Computational Redesign of a Minibinder Against a Halobacterial Universal Stress Protein

The target is a universal stress protein from Halobacteria, possibly a single domain of it. Such proteins belong to a widespread family linked to survival under stress. The binder is a 65-residue minibinder. Structures and binding outcomes alike were computed; none was measured in an experiment.

Target sequence: MQRGLVVVDKTDAHRGLIREAAEHAVGADAELVLFTTMTREEFESNAETLETIGSVENVSYDSDTALDAAANDVREFAADLLPAGVDVDVVARATDDDERADAVLDLASERDCDHVFVLGRRRSPTGKALFGDIAQRIALNFDGYVTLATS

Starting binder sequence: SPSIKTLAKLMKFLLRRWQKIFGEDVSEEIEELEELAKNPDTDYEDVLKAYKKFRREIKRRRRRR

Predicted complex (target, then binder):
């Protein structure tokens, strides 16, 4: 592994995923990219909120400021999980759920990532193992290593 | 309309970014904003007024340096 991409949401399961990816990065002397998304609706709502805040200050905020805020949230969420000496970048993009897997593949290609870390689904109450559409699409379409965390 | 939670979250980000860029300590402003956002009686305009006050005070401190 030279550069790993970690698909992040702010959940306890994703803390475990980040910790696992960080352990890999230390062992391989590798870099990490933490990737989060918001829906287009969330992005537009946050951009509207920034416009309101900017009107109070007589400042115009770029709508990309909403993405910078989301990336900063993830950086803070992950701060106690990332060892010193691991080079970490954090990226946020606006994408709807049905495009999220493509956004992961696009960023992995853009940043030359050779490994993707993503949550797979946990077993259902009946014990049947299920993968989410996003994890399945990444595993089938990524040219590299995929780590699926199931629990 | 954006929620008070979203408003406070973005305001905190902007204040922390200011602290990072200019070296201003904004921890008191962050704490007050968090207290406002937790209070169920706080309305949207209360949060905007507090933020406007914070920005004026921070600008005043910066001009003295």
């Amino acid at each position: 592994m030279q550069r790993g991409l970690v698909v992040v949401d702010k959940t306890d399961a994703h803390r475990g995923l980040i910790r696992e990816a960080a352990e890999h990065a230390v062992g391989a002397d590798a870099e990490l990219v933490l990737f989060t998304t918001m829906t287009r609706e969330e992005f537009e709502s946050n951009a509207e909120t920034l416009e309101t805040i900017g009107s109070v200050e007589n400042v115009s905020y770029d709508s990309d400021t909403a993405l910078d805020a989301a990336a900063n949230d993830v950086r803070e969420f992950a701060a106690d999980l990332l060892p010193a000496g691991v080079d970490v970048d954090v990226v946020a993009r606006a994408t709807d759920d049905d495009e999220r897997a493509d956004a992961v593949l696009d960023l992995a290609s853009e940043r030359d990532c050779d490994h993707v870390f993503v949550l797979g689904r946990r077993r259902s109450p009946t014990g049947k193992a299920l993968f989410g559409d996003i994890a399945q699409r990444i595993a089938l379409n990524f040219d590299g290593y995929v780590t699926l965390a199931t629990s | 309309s954006p929620s008070i939670k979203t408003l406070a979250k973005l305001m905190k980000f902007l204040l922390r970014r200011w602290q990072k860029i200019f070296g201003e300590d904004v921890s008191e402003e962050i704490e007050e904003l968090e207290e406002l956002a937790k209070n169920p009686d706080t309305d949207y305009e209360d949060v905007l007024k507090a933020y406007k006050k914070f920005r004026r005070e921070i600008k005043r401190r910066r001009r003295r340096r």

The site lies mostly on two target helices, one carrying E42 to E57 and the other T65 to E76, with K10 and Y61 contributing from loops. It combines a greasy strip (L50, I53, V56, A69) with polar residues (N46, T49, N72) and acids (E57, D68, D73, E76). In the starting model, binder helix 1 lay along both helices through P2, L7, K9, L10, M11, F13, L14 and R16, while L48, Y51, K52 and R55 on binder helix 3 covered T52, I53, V56 and E57. Each trial was compared with the working design, the best binder found up to that point.

1. Trial 1 combined three helix 1 mutations, P2A, T6A and L7F. In the starting binder, P2 rested against target T49, T6 sat at the margin of N46 and T49, and L7 covered T49 and I53. Carrying P2A, T6A and L7F, the binder was predicted to be a much weaker binder than the working design, which stayed unchanged. The model could not place the variant reliably, so no new contacts can be read, and the three effects cannot be separated.

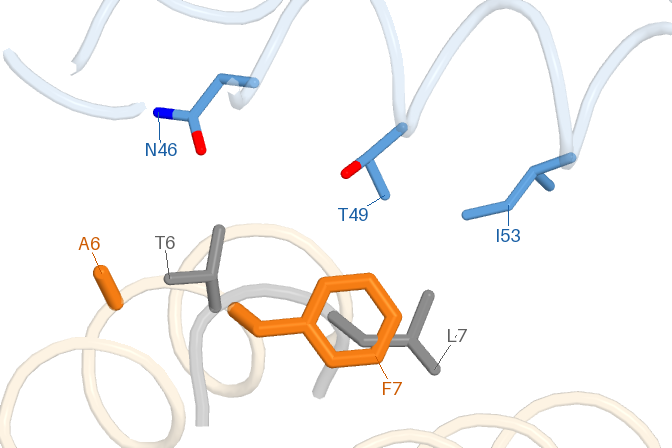
Close-up of L7F and T6A, with the old side chains in gray, the new ones in orange and the target's N46, T49 and I53 in blue. In every panel, a dashed line is a polar contact in that particular model; only those that persist from model to model count as bonds in the text.

2. Trial 2 tested L7E, L10I and L14A, again on helix 1. L7 touched target T49 and I53, L10 touched N46, T49 and L50, and L14 touched I53 and Y61. L7E, L10I and L14A together yielded a binder computed to grip the target far less firmly than the working design, and they were dropped. No dependable pose was found. A likely factor is lost greasy surface, since glutamate is charged and alanine is small.

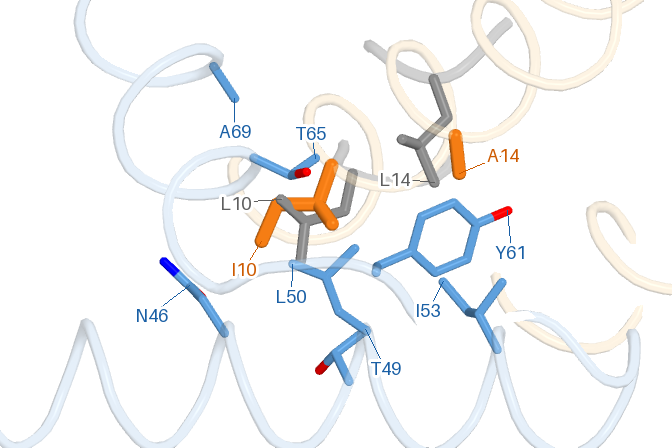
Close-up of L10I and L14A, with the target's N46, T49, L50, I53, Y61, T65 and A69.

3. Trial 3 joined P2R, L7Y and L10S. The old residues were the same P2, L7 and L10, which together covered target N46, T49, L50 and I53. The binder with P2R, L7Y and L10S was a far weaker predicted hit than the working design, which was kept. The variant again had no trustworthy placement. Serine is small and polar, so L10S probably gave up greasy contact, but its share of the loss is unknown.

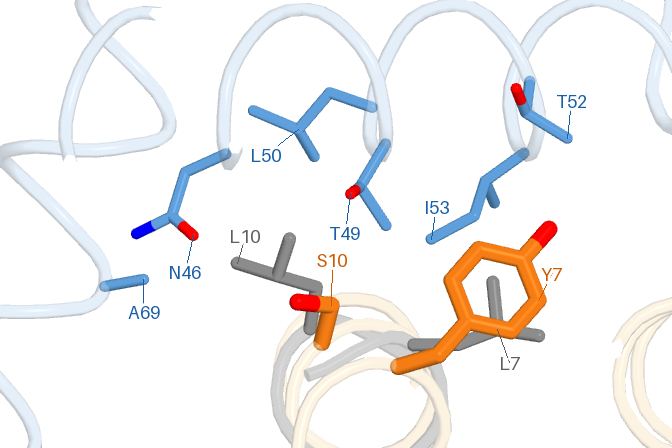
Close-up of L10S and L7Y, laid onto the earlier design's pose, with the target's N46, T49, L50, T52, I53 and A69.

4. Trial 4 paired A8V on helix 1 with E32R on helix 2. Neither A8 nor E32 had a lasting contact with the target. Carrying A8V and E32R, the binder was predicted to be a stronger binder than the working design, and it became the new working design. V8 and R32 did not touch the target either, so the interface contacts do not explain the gain.

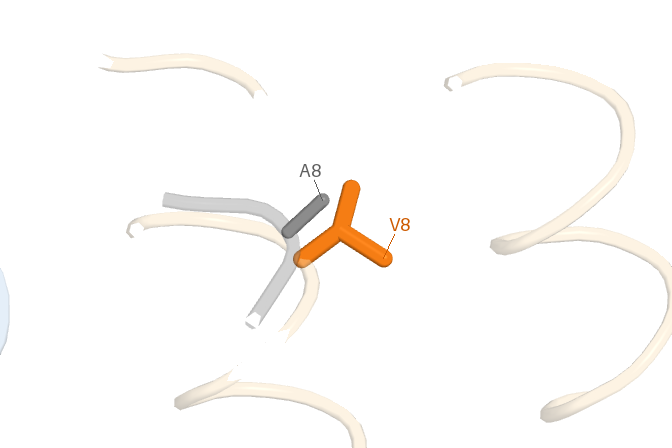
Close-up of A8V, with no target residue close enough to be drawn.

5. Trial 5 made L7F, F13L and R16K on helix 1. L7 covered target T49 and I53, F13 lay against D68, A69 and N72, and R16 formed a salt bridge with E76. L7F, F13L and R16K yielded a binder modelled to grip the target far less firmly than the working design, so they were not carried forward. F7 added contact with T52, L13 kept all three neighbors, K16 kept the salt bridge, and K9 and R17 gained contacts with D73 and D68. L14, however, lost I53. That lost greasy contact may have contributed, though it hardly accounts for so large a drop.

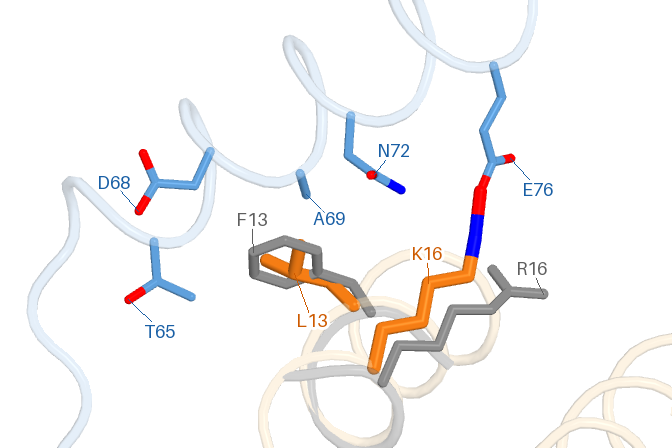
Close-up of F13L and R16K, with the target's T65, D68, A69, N72 and E76.

6. Trial 6 moved to helix 3 with Y51F and K52N. Y51 lay against target I53 and E57 and hydrogen-bonded to E57; K52 lay against V56. The binder with Y51F and K52N was a far weaker predicted hit than the working design, which stayed in place. F51 and N52 kept their neighbors, but the hydrogen bond to E57 was gone. Phenylalanine lacks tyrosine's hydroxyl, which probably explains part of the loss; any effect of K52N is not isolated.

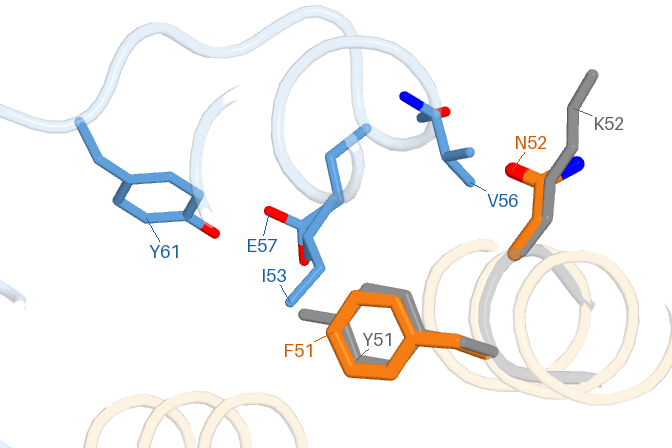
Close-up of Y51F and K52N, with the target's I53, V56, E57 and Y61.

7. Trial 7 combined L7R on helix 1 with L48F on helix 3. L7 touched target T49 and I53, and L48 touched T52 and V56. Carrying L7R and L48F, the binder was expected to be a much weaker binder than the working design, and the pair was rejected. R7 kept only T49 and F48 only V56. A charged arginine is a poor replacement for leucine beside greasy I53, a plausible cause, although L48F may also have cost contact.

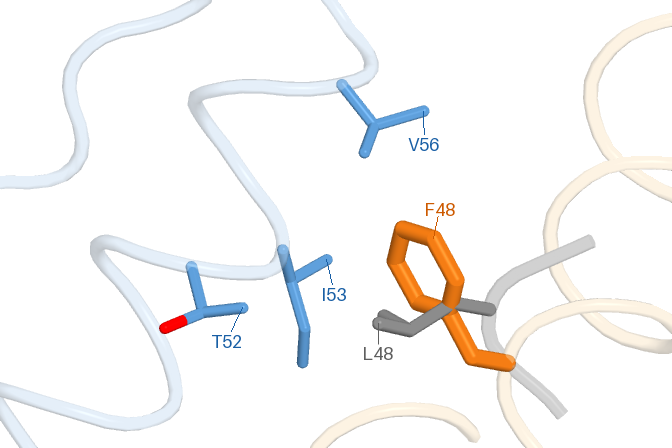
Close-up of L48F, with the target's T52, I53 and V56.

8. Trial 8 introduced K9R, L14R and K53E. K9 formed a salt bridge with target D73 while sitting near the like-charged K10, L14 covered I53 and Y61, and K53 touched nothing on the target. K9R, L14R and K53E yielded a binder computed to grip the target less firmly than the working design, which was retained. R9 kept D73 and added a hydrogen bond to N46; R14 gained a salt bridge with E57 and a hydrogen bond to Y61 but lost I53. The new polar contacts apparently did not repay the lost greasy one.

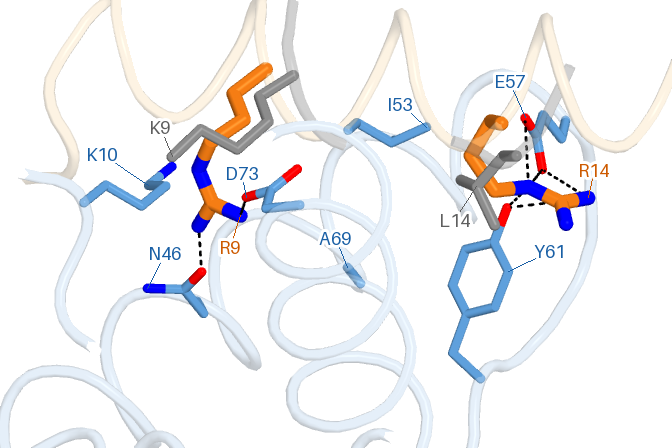
Close-up of L14R and K9R, with the target's K10, N46, I53, E57, Y61, A69 and D73.

9. Trial 9 tested L14M, Y44R and R55V. L14 covered target I53 and Y61, Y44 sat at the edge of T49 and T52, and R55 formed a salt bridge with E57. The binder with L14M, Y44R and R55V was a weaker predicted hit than the working design, and it was set aside. M14 met L50 and Y61 but not I53, R44 stayed marginal, and V55 touched E57 without a salt bridge. Valine has no charge to pair with E57, a likely cost, even though K59 gained a hydrogen bond to that residue's backbone.

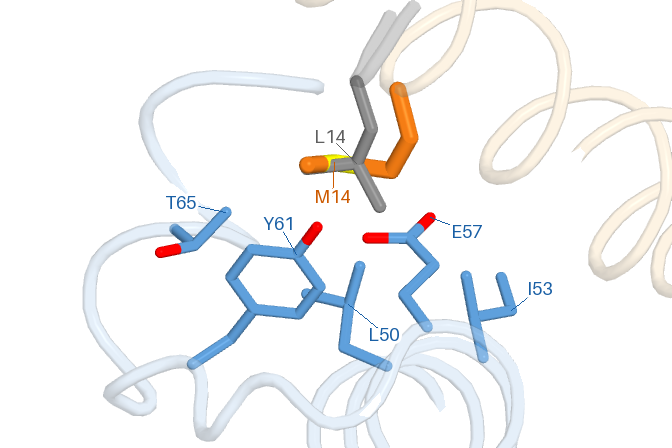
Close-up of L14M, with the target's L50, I53, E57, Y61 and T65.

10. Trial 10 paired F13I with R55Y. F13 lay against target D68, A69 and N72; R55 held its salt bridge with E57. Carrying F13I and R55Y, the binder was predicted to be a much weaker binder than the working design, which did not change. I13 kept only A69, and Y55 touched E57 without the salt bridge. Isoleucine is smaller than phenylalanine and tyrosine carries no positive charge, so either change may have hurt.

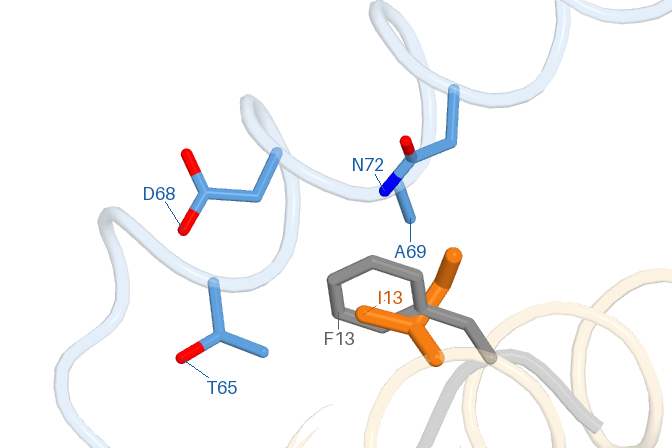
Close-up of F13I, with the target's T65, D68, A69 and N72.

11. Trial 11 joined T6R, F13Y and R16K on helix 1. T6 sat at the margin of target N46 and T49, F13 lay against D68, A69 and N72, and R16 formed a salt bridge with E76. T6R, F13Y and R16K yielded a binder modelled to grip the target more firmly than the working design, and it took over that role. R6 settled against S45, N46 and T49 and hydrogen-bonded to N46, while Y13 and K16 kept their predecessors' contacts. The longer, polar R6 is the likeliest source of the gain, but the trial does not isolate it.

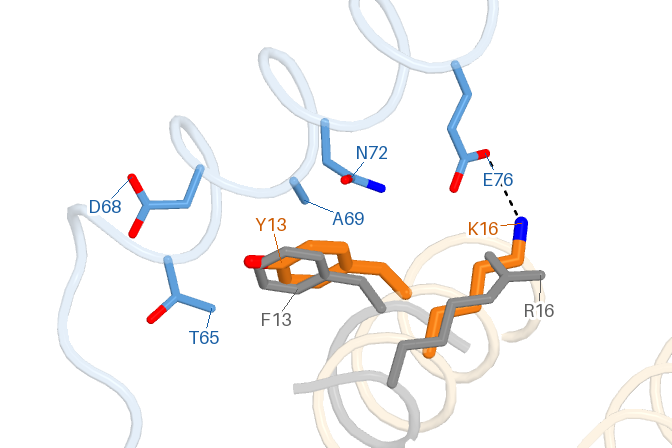
Close-up of F13Y and R16K, with the target's T65, D68, A69, N72 and E76.

12. Trial 12 made K9R and L14R in the new background. K9 still paired with target D73 near K10, and L14 still covered I53 and Y61. The binder with K9R and L14R was a weaker predicted hit than the working design, so neither mutation was kept. R9 held D73 and gained a hydrogen bond to N46; R14 bridged to E57 and hydrogen-bonded to Y61, again without I53. As in trial 8, added polar contacts seem not to have offset the lost greasy one, here without K53E.

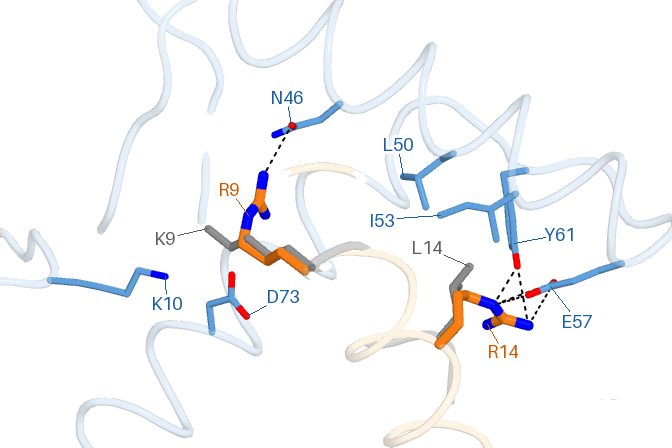
Close-up of L14R and K9R, with the target's K10, N46, L50, I53, E57, Y61 and D73.

13. Trial 13 combined M11I, L14R and R62A. M11 touched target I53, L14 covered I53 and Y61, and R62 had no lasting contact. Carrying M11I, L14R and R62A, the binder was predicted to be a weaker binder than the working design, which was kept. I11 held I53, and R14 made its salt bridge with E57, but R55 lost its own to the same residue. The new charge pair may therefore have replaced an existing one rather than adding to it.

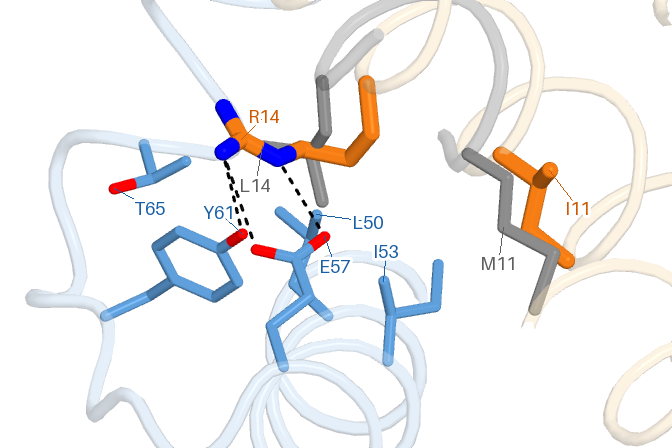
Close-up of L14R and M11I, with the target's L50, I53, E57, Y61 and T65.

14. Trial 14 kept M11I and L14R but joined them to T42V, in a binder loop. M11 and L14 had the target contacts described above, and T42 had none. M11I, L14R and T42V yielded a binder computed to grip the target less firmly than the working design, and they were discarded. I11 still met I53 and R14 still paired with E57, while K9 lost its salt bridge with D73 and L48 lost V56. The lost charge pair probably contributed.

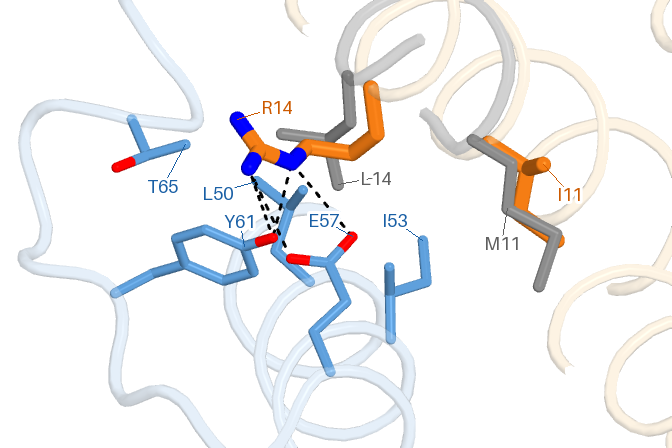
Close-up of L14R and M11I, with the target's L50, I53, E57, Y61 and T65.

15. Trial 15 tested R17M on helix 1 and R55L on helix 3. R17 only grazed target Y61 and T65, whereas R55 formed a salt bridge with E57. The binder with R17M and R55L was a far weaker predicted hit than the working design, which remained. The model gave no reliable placement. Leucine cannot pair with E57's charge, a probable part of the loss.

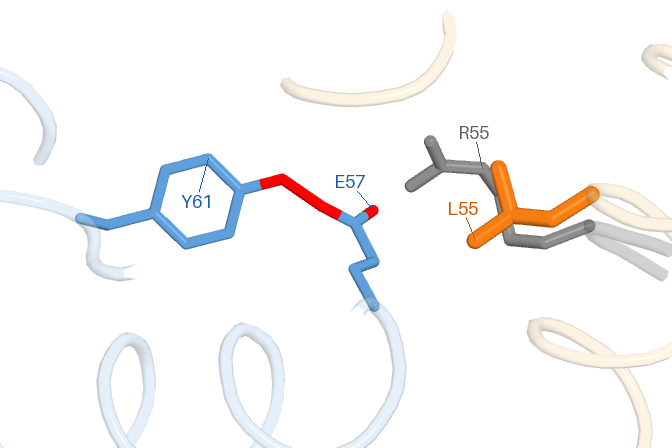
Close-up of R55L, with the target's E57 and Y61.

16. Trial 16 paired R6S with K9D. R6 lay against target S45, N46 and T49 and hydrogen-bonded to N46; K9 paired with D73 near K10. Carrying R6S and K9D, the binder was expected to be a much weaker binder than the working design, and it was rejected. The pose shifted. S6 kept only the hydrogen bond, D9 paired with K10 but sat near like-charged D73, and L7 and L10 lost contacts with I53 and T49. Repulsion between D9 and D73 is a likely cause.

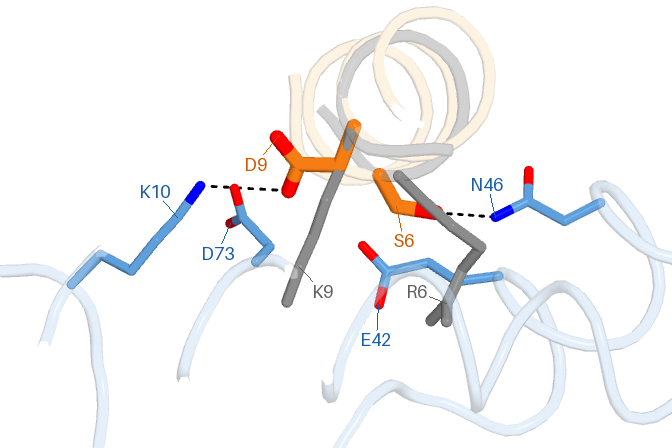
Close-up of R6S and K9D, with the old binder laid onto the new pose and the target's K10, E42, N46 and D73.

The best design overall was the one from trial 11, which carries T6R, A8V, F13Y, R16K and E32R. It was predicted to bind far better than the starting binder, with a confidently modelled interface.

Final binder sequence: SPSIKRLVKLMKYLLKRWQKIFGEDVSEEIERLEELAKNPDTDYEDVLKAYKKFRREIKRRRRRR

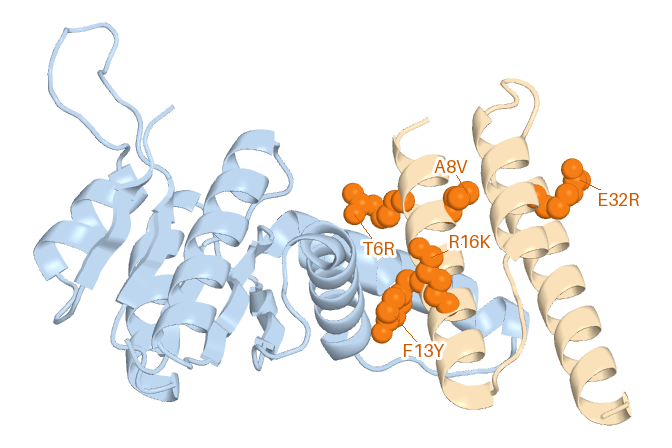
The whole final complex, with the target in pale blue, the binder in pale orange and the side chains that differ from the start as orange spheres.

What the target wants from a binder

The predictions favor a greasy ridge on helix 1 facing target T49, L50, I53 and Y61. Leucine held positions 7, 10 and 14 against every replacement tried, though always in combined trials. The clearest case is L14R, which recurred in four losing combinations despite its new polar contacts. M11I kept its contact with I53 but was tried only beside L14R, so it remains undecided.

Position 13 appears to need a large aromatic against D68, A69 and N72: phenylalanine and tyrosine both served, while leucine and isoleucine appeared only in losing sets. Arginine at position 6 suits polar S45, N46 and T49. The acids call for positive charge, with K9 facing D73, R55 facing E57, and either arginine or lysine at position 16 facing E76. On helix 3, L48 and Y51 are best kept, the latter for its hydrogen bond to E57.

The predictions advise against acids near D73, charged side chains in the greasy strip, and uncharged replacements for R55. The benefit of A8V with E32R remains unexplained by contacts.